User: A tryptophan sits on a helix at this site, with two glutamates nearby. The target is a DNA helicase DnaB-like N-terminal domain-containing protein, and the binder is a nanobody.

Target: MKKGKREGEEIKTIDFIRKIPPQAVEAEIVLLQTIFFDNQVASEARDIISDSGEEFYRHAHEIIYRAMISILKRGGTIDLITLIDELRRQDKLDTVGGTYYLDQLFLKEAPTMKTAEYCPANAEHYAHIIVQKYLLRKIISIGWEVIERANNEDEMRVIISKMRKIKTMIDELIVEVKRRA

Starting nanobody: QVQLVESGGGVVQTGDSLMLSCTVSGHTLSVFDSGWFRQTPRKQREFVAAINTFLGSTIYGNSVKGRFTVSRDNAKNMVYLRMNSLKPEDTAVYFCAVSRNWGIFLTPAGEYHYWGQGTQVTVSS

Structure prediction before any mutation:
């Protein structure tokens, strides 16, 4: 990033900081569509993405994924009717953007009408991309935690405790990355 | 578990100022965008303001721009909304919310992961 002039430097820093975090929203959409049209794909996705859906960048996608998993856990089949019903039961239909957003994702006119995108091998690839972006966001979050803890004046005991907590966060992330490899 | 508790609501007169506070507790060790929303009985939740926890950048809804200020005290894990030049139209339940995400499009309520119970603000004419 090139240094600007005095007040220009402040403006550039703000613009740089506004950038969208690591995310793969298109991969999220395609994965959800693939599960919707081929429910068996969910088993492949669940090996990579947790049932909580925390790896999804879009909160709406996380909620939709969790609803899909809930339907399957009860022995049901995912379709537009069962998905809408499940989201209503959870009081989450409006949260995800209502039936309007579900239509945009899952109607036959959806952008992913290519048959290759419904292949389980493609679903696995998209799930890995989603997880990779999630892990990058966690790395960024740890970085901001380091900055926050360093900006406070503290006694030595508190500084050591903060360092240990950060080390724990890093160690836990390393374990998580290894488990997914 | 992230928990949010709003305070500072009440009844005020047109033209008055009021400051709302939101205490954020629990697992708060991730970068979060914080936001304020409001709801009246006849309308969906309306975006009021949001602030990035570390960077301090802010975004405001058009109806409150220039009158309201969102801020955050990272040391206390507090989010504030200072409301100046209050109008009867500002009467609503005000909610504090936090997202696990950040970005310029975090104005929809559906992008916020954690919510407070809300605090009533009533502006008398």

Expert: Structures and binding outcomes here are all computed, not measured. Numbering runs sequentially along each chain, not by an antibody scheme, and residues are the binder's unless marked as the target's.

User: P108 in CDR3 makes no steady target contact. How does P108L look for binding?

Expert: Very promising: predicted binding improves greatly, making this candidate the running best. L108 also lacks steady contact, but F54 gains a backbone hydrogen bond to target R18, and W102 bonds to the backbone of target I17. Removing proline may let the loop settle differently.

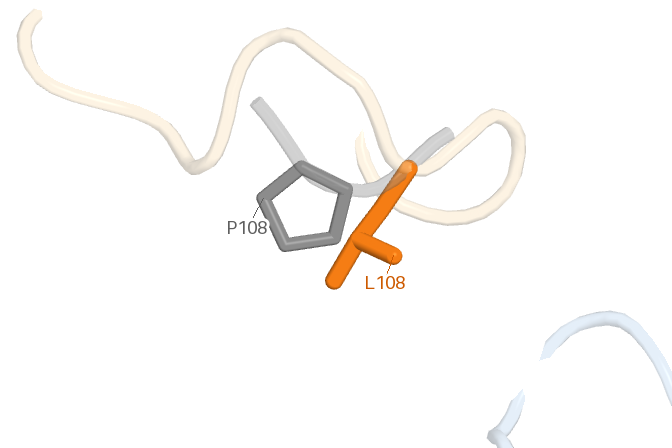
P108L, with the old side chain gray and the new orange; target residues, otherwise blue, are too distant to appear. Dashes in these pictures mark polar contacts in a single prediction; some don't hold up in repeat predictions, and the text doesn't count them.

User: F32 in CDR1 grazes target S141, while S57 in CDR2 has no steady partner. Does F32L+S57G reduce binding?

Expert: Yes, it reduces predicted binding. Neither new residue engages the target, and F54 loses its bond to target R18. Either edit could be responsible.

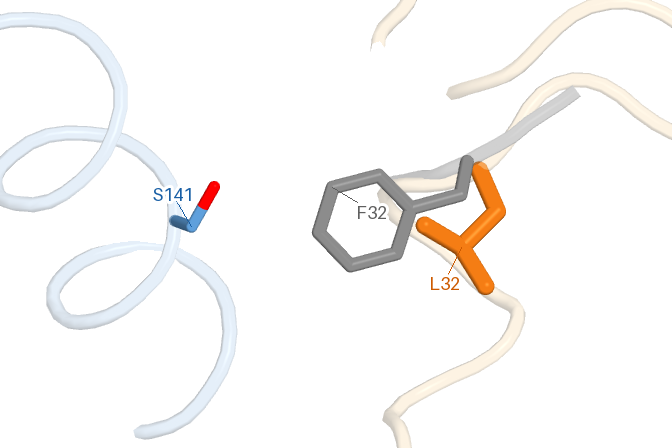
F32L beside target S141.

User: W102 in CDR3 rests against target R18, P21, R137 and I140, and hydrogen-bonds to target I17 and Y57. Does the W102M variant lose affinity?

Expert: Yes, much of its predicted affinity is lost, and no reliable pose emerges. A slender methionine probably cannot fill the space that the broad indole occupies.

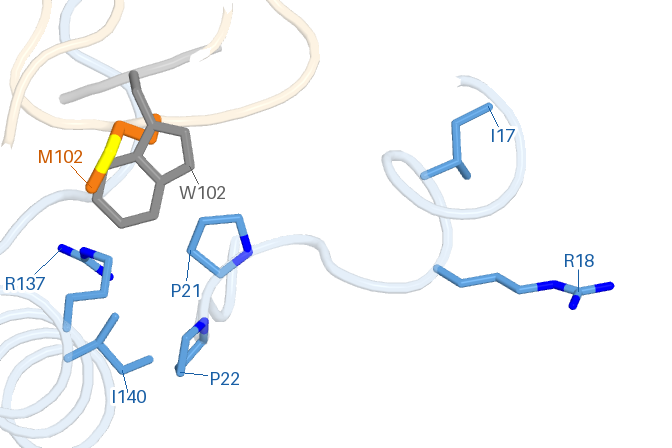
W102M among target I17, R18, P21, P22, R137 and I140.

User: F54 in CDR2 lies against target R18 and W144, and I104 in CDR3 brushes target Y57. How does F54D+I104N stack up against the running best?

Expert: Far behind in predicted binding. D54 keeps both neighbours but loses the backbone bond to target R18, while N104 only skims the surface. Bonds from W102 to target I17 and G103 to target Y57 also disappear. Aspartate may suit the target's tryptophan poorly, though neither edit is isolated.

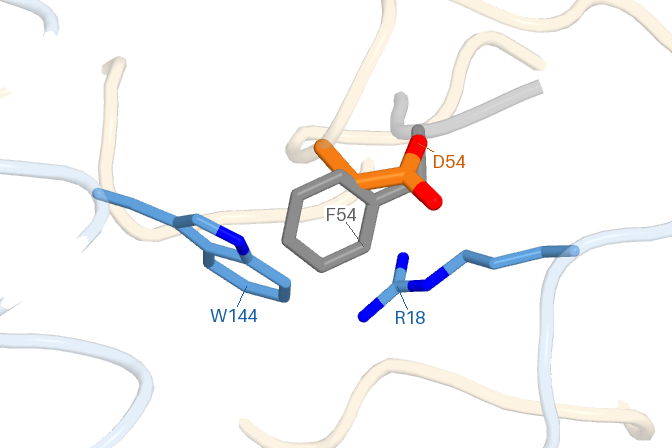
F54D with target R18 and W144.

User: F32 lightly touches target S141. How does F32L alone look for binding?

Expert: Poor; predicted binding deteriorates even without S57G. Leucine loses that touch, and the aromatic ring may also help support CDR1.

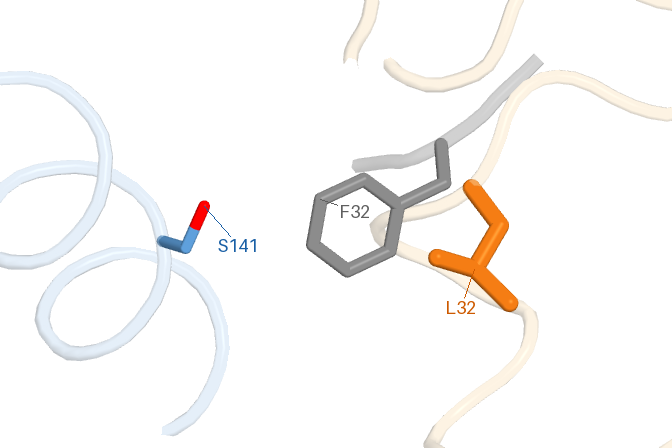
F32L near target S141.

User: N52 and T53 in CDR2 have no steady target partners. Does N52Q+T53A reduce binding?

Expert: No, it increases predicted binding, and both edits join P108L in the running best. Neither new residue makes steady contact, but S30 gains a hydrogen bond to target E148. Meanwhile, contacts from F54, L55 and W102 to target R18, K19 and I17 lapse, and R100 nears the like-charged target R66. The benefit seems indirect, perhaps through loop positioning.

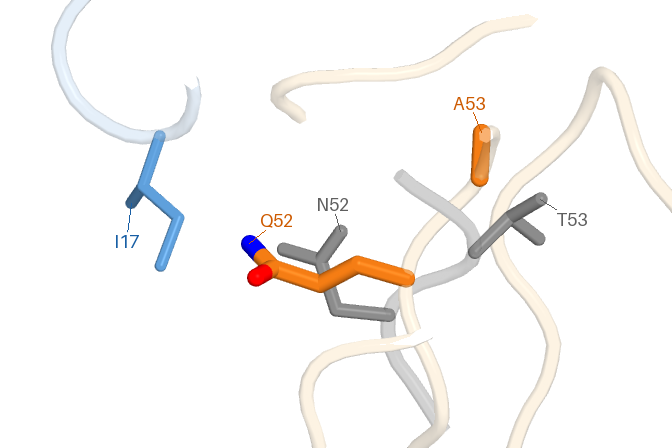
N52Q+T53A near target I17.

User: F54 leans on target W144. Does the F54Y variant lose affinity?

Expert: Yes, predicted affinity is lost, although Y54 keeps that packing and hydrogen-bonds to target S141, and S30 and E111 gain contacts. Burying the hydroxyl may cost more than its bond repays.

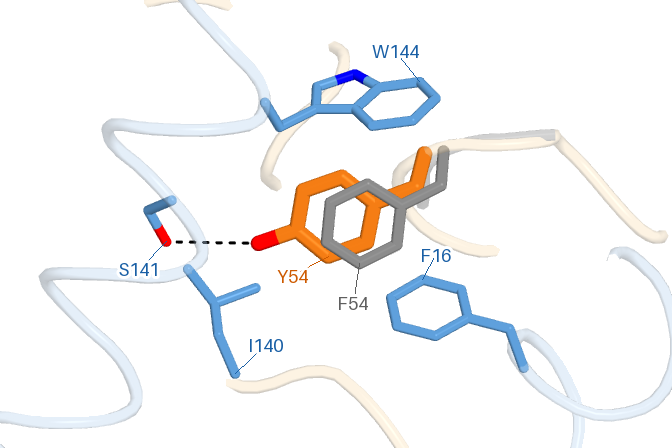
F54Y with target F16, I140, S141 and W144.

User: In CDR3, E111 forms a salt bridge with target R58, and Y112 grazes target H59. How does E111Y+Y112H compare with the running best?

Expert: Far behind it in predicted binding, with no dependable pose. The pair removes both a complementary charge and a large ring at 112, and either loss could matter.

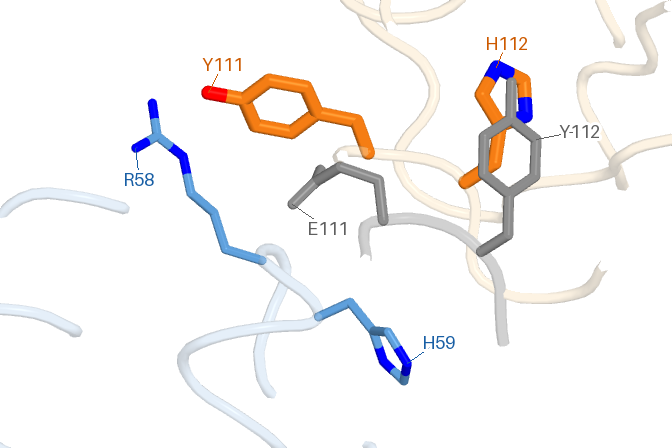
E111Y+Y112H beside target R58 and H59.

User: S30 in CDR1 hydrogen-bonds to target E148. How does S30R look for binding?

Expert: Poor; modelled binding deteriorates despite a new salt bridge to that glutamate. Immobilising and desolvating a long arginine may outweigh the attraction.

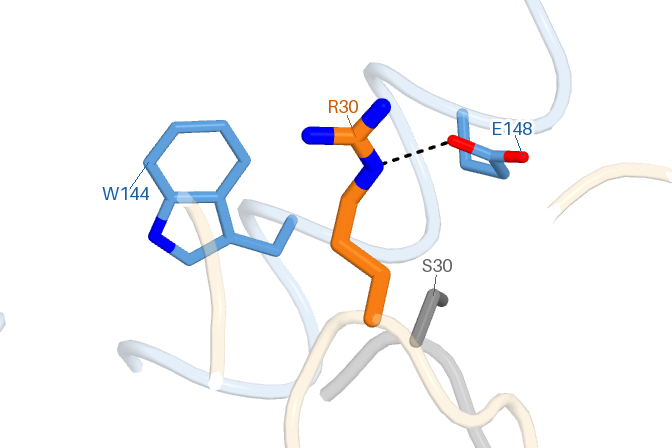
S30R with target W144 and E148.

User: S30 bonds to target E148, and W102 nestles against target P21, R137 and I140. Does S30T+W102T reduce binding?

Expert: Yes, predicted binding falls sharply, and the pose shifts. T30 instead makes a backbone bond to target E145. T102 retains the backbone bond to target Y57 but loses the packing. Given W102M, the missing indole is the likelier cause, though S30T may contribute.

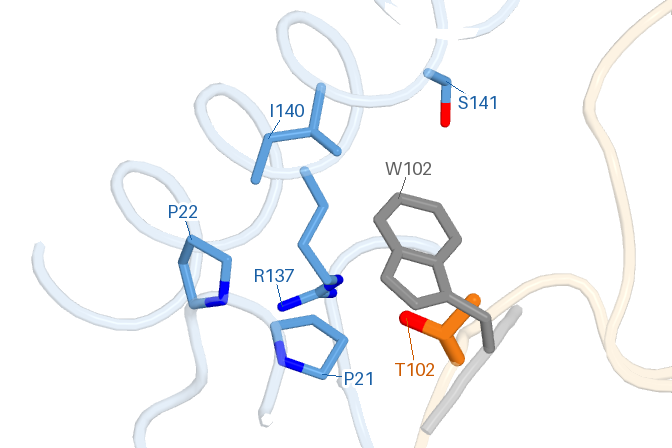
W102T among target P21, P22, R137, I140 and S141.

User: A53 has no steady target contact. Does reverting it with A53T lose affinity?

Expert: Yes, computed affinity is lost. T53 has no steady partner either, but S30 trades its hydrogen bond to target E148 for packing there and a backbone bond to target W144. Alanine therefore helps alongside Q52, perhaps by leaving room for CDR1.

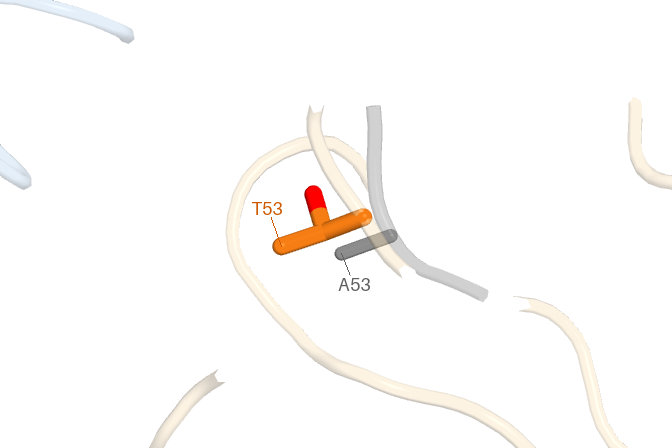
A53T, with no target residue close enough to show.

User: F105 in CDR3 rests on target R58. How does F105D stack up against the running best?

Expert: Roughly level in predicted binding, so it is not carried forward. D105 makes no steady contact, suggesting that this packing is dispensable.

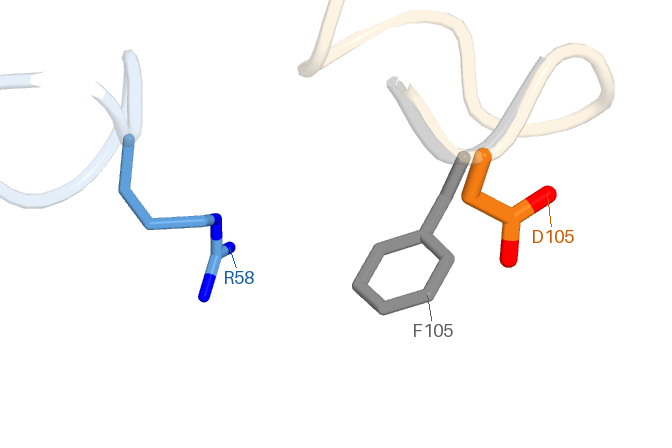
F105D near target R58.

User: Y112 only brushes target H59. How does Y112T look for binding?

Expert: Very poor; predicted binding deteriorates steeply, and the pose becomes uncertain. So light a contact does not explain this. The tyrosine may brace CDR3 in its binding shape.

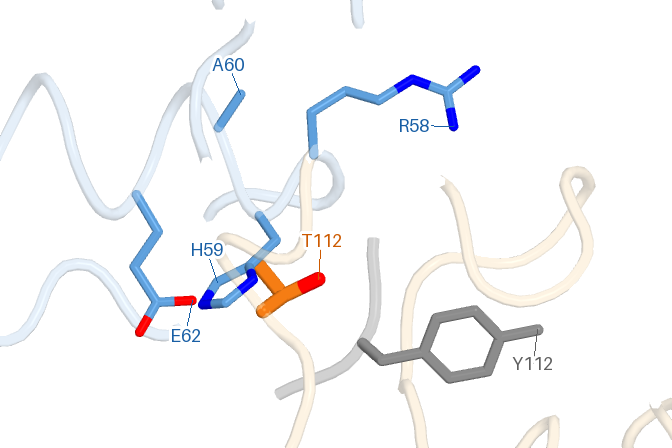
Y112T laid onto the earlier design's pose, with target R58, H59, A60 and E62.

User: L55 in CDR2 currently lacks a steady partner, while F105 lies against target R58. Does L55Y+F105L reduce binding?

Expert: No, predicted binding holds, and the running best stays. Y55 packs against target D15 and W144 and bonds to the backbone of target F16 and I17, while L105 loses contact. Since F105D is tolerated, the tyrosine's contacts probably add little.

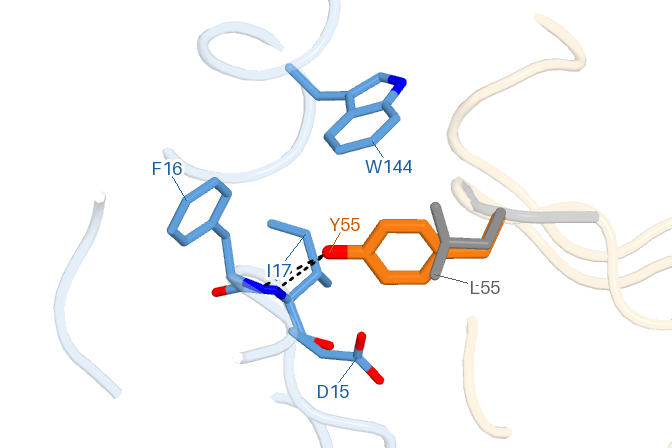
L55Y with target D15, F16, I17 and W144.

User: T28 in CDR1 touches and hydrogen-bonds to target E145. Does the T28Y variant lose affinity?

Expert: No, predicted affinity is preserved, though the edit is not kept. Y28 lies across target E145 and E148, moving its hydrogen bond to the latter, apparently an even trade.

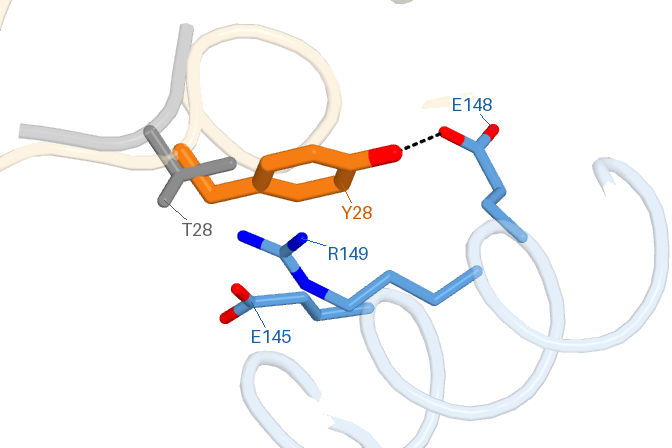
T28Y beside target E145, E148 and R149.

User: F32 now sits against target S141, and Q52 has no steady contact. How does F32E+Q52M compare with the running best?

Expert: Far behind in modelled binding. M52 reaches target R18, but E32 loses contact, and G103 loses its backbone bond to target Y57. F32L makes the lost ring a plausible cause, without clearing Q52M.

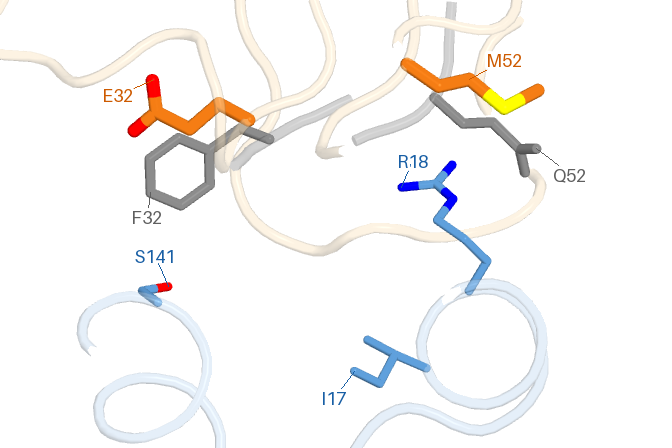
F32E+Q52M with target I17, R18 and S141.

User: L55 has no lasting contact, and Y112 skims target H59. How does L55Q+Y112N look for binding?

Expert: Very poor; predicted binding deteriorates greatly, leaving no trustworthy pose. This echoes the other Y112 replacements and suggests lost loop support, although L55Q is not isolated.

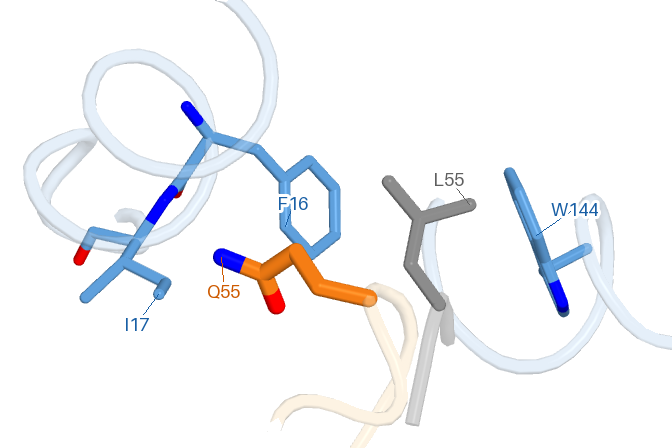
L55Q laid onto the earlier design's pose, with target F16, I17 and W144.

User: Which candidate is best overall?

Expert: The one carrying N52Q+T53A+P108L, predicted to bind far better than the start, with a confidently modelled interface.

Final nanobody: QVQLVESGGGVVQTGDSLMLSCTVSGHTLSVFDSGWFRQTPRKQREFVAAIQAFLGSTIYGNSVKGRFTVSRDNAKNMVYLRMNSLKPEDTAVYFCAVSRNWGIFLTLAGEYHYWGQGTQVTVSS

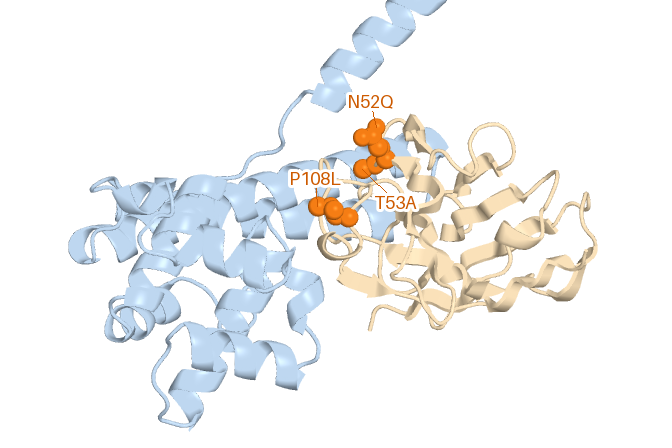
The final complex, with the target pale blue, the binder pale orange and the changed side chains as orange spheres.

User: What does this target want from a binder?

Expert: The predictions favor tryptophan at 102, against target P21, R137 and I140. Around it, CDR3 hydrogen-bonds to the target loop at Y57 and H59, while R100 and E111 pair with target E62 and R58, though neither salt bridge is tested alone. Along the target helix bearing S141, W144 and E148, they favor phenylalanine at 32 and 54, with V31 packing alongside and a small serine at 30.

They also favor leucine at 108, alanine at 53 and tyrosine at 112, which make little or no contact and probably shape the loops. Positions 28 and 105 tolerate the replacements tried. The edits to avoid are those that shrink W102, Y112 or F32, add polarity at 54 or put arginine at 30: an extra hydrogen bond or salt bridge does not by itself mean better predicted binding.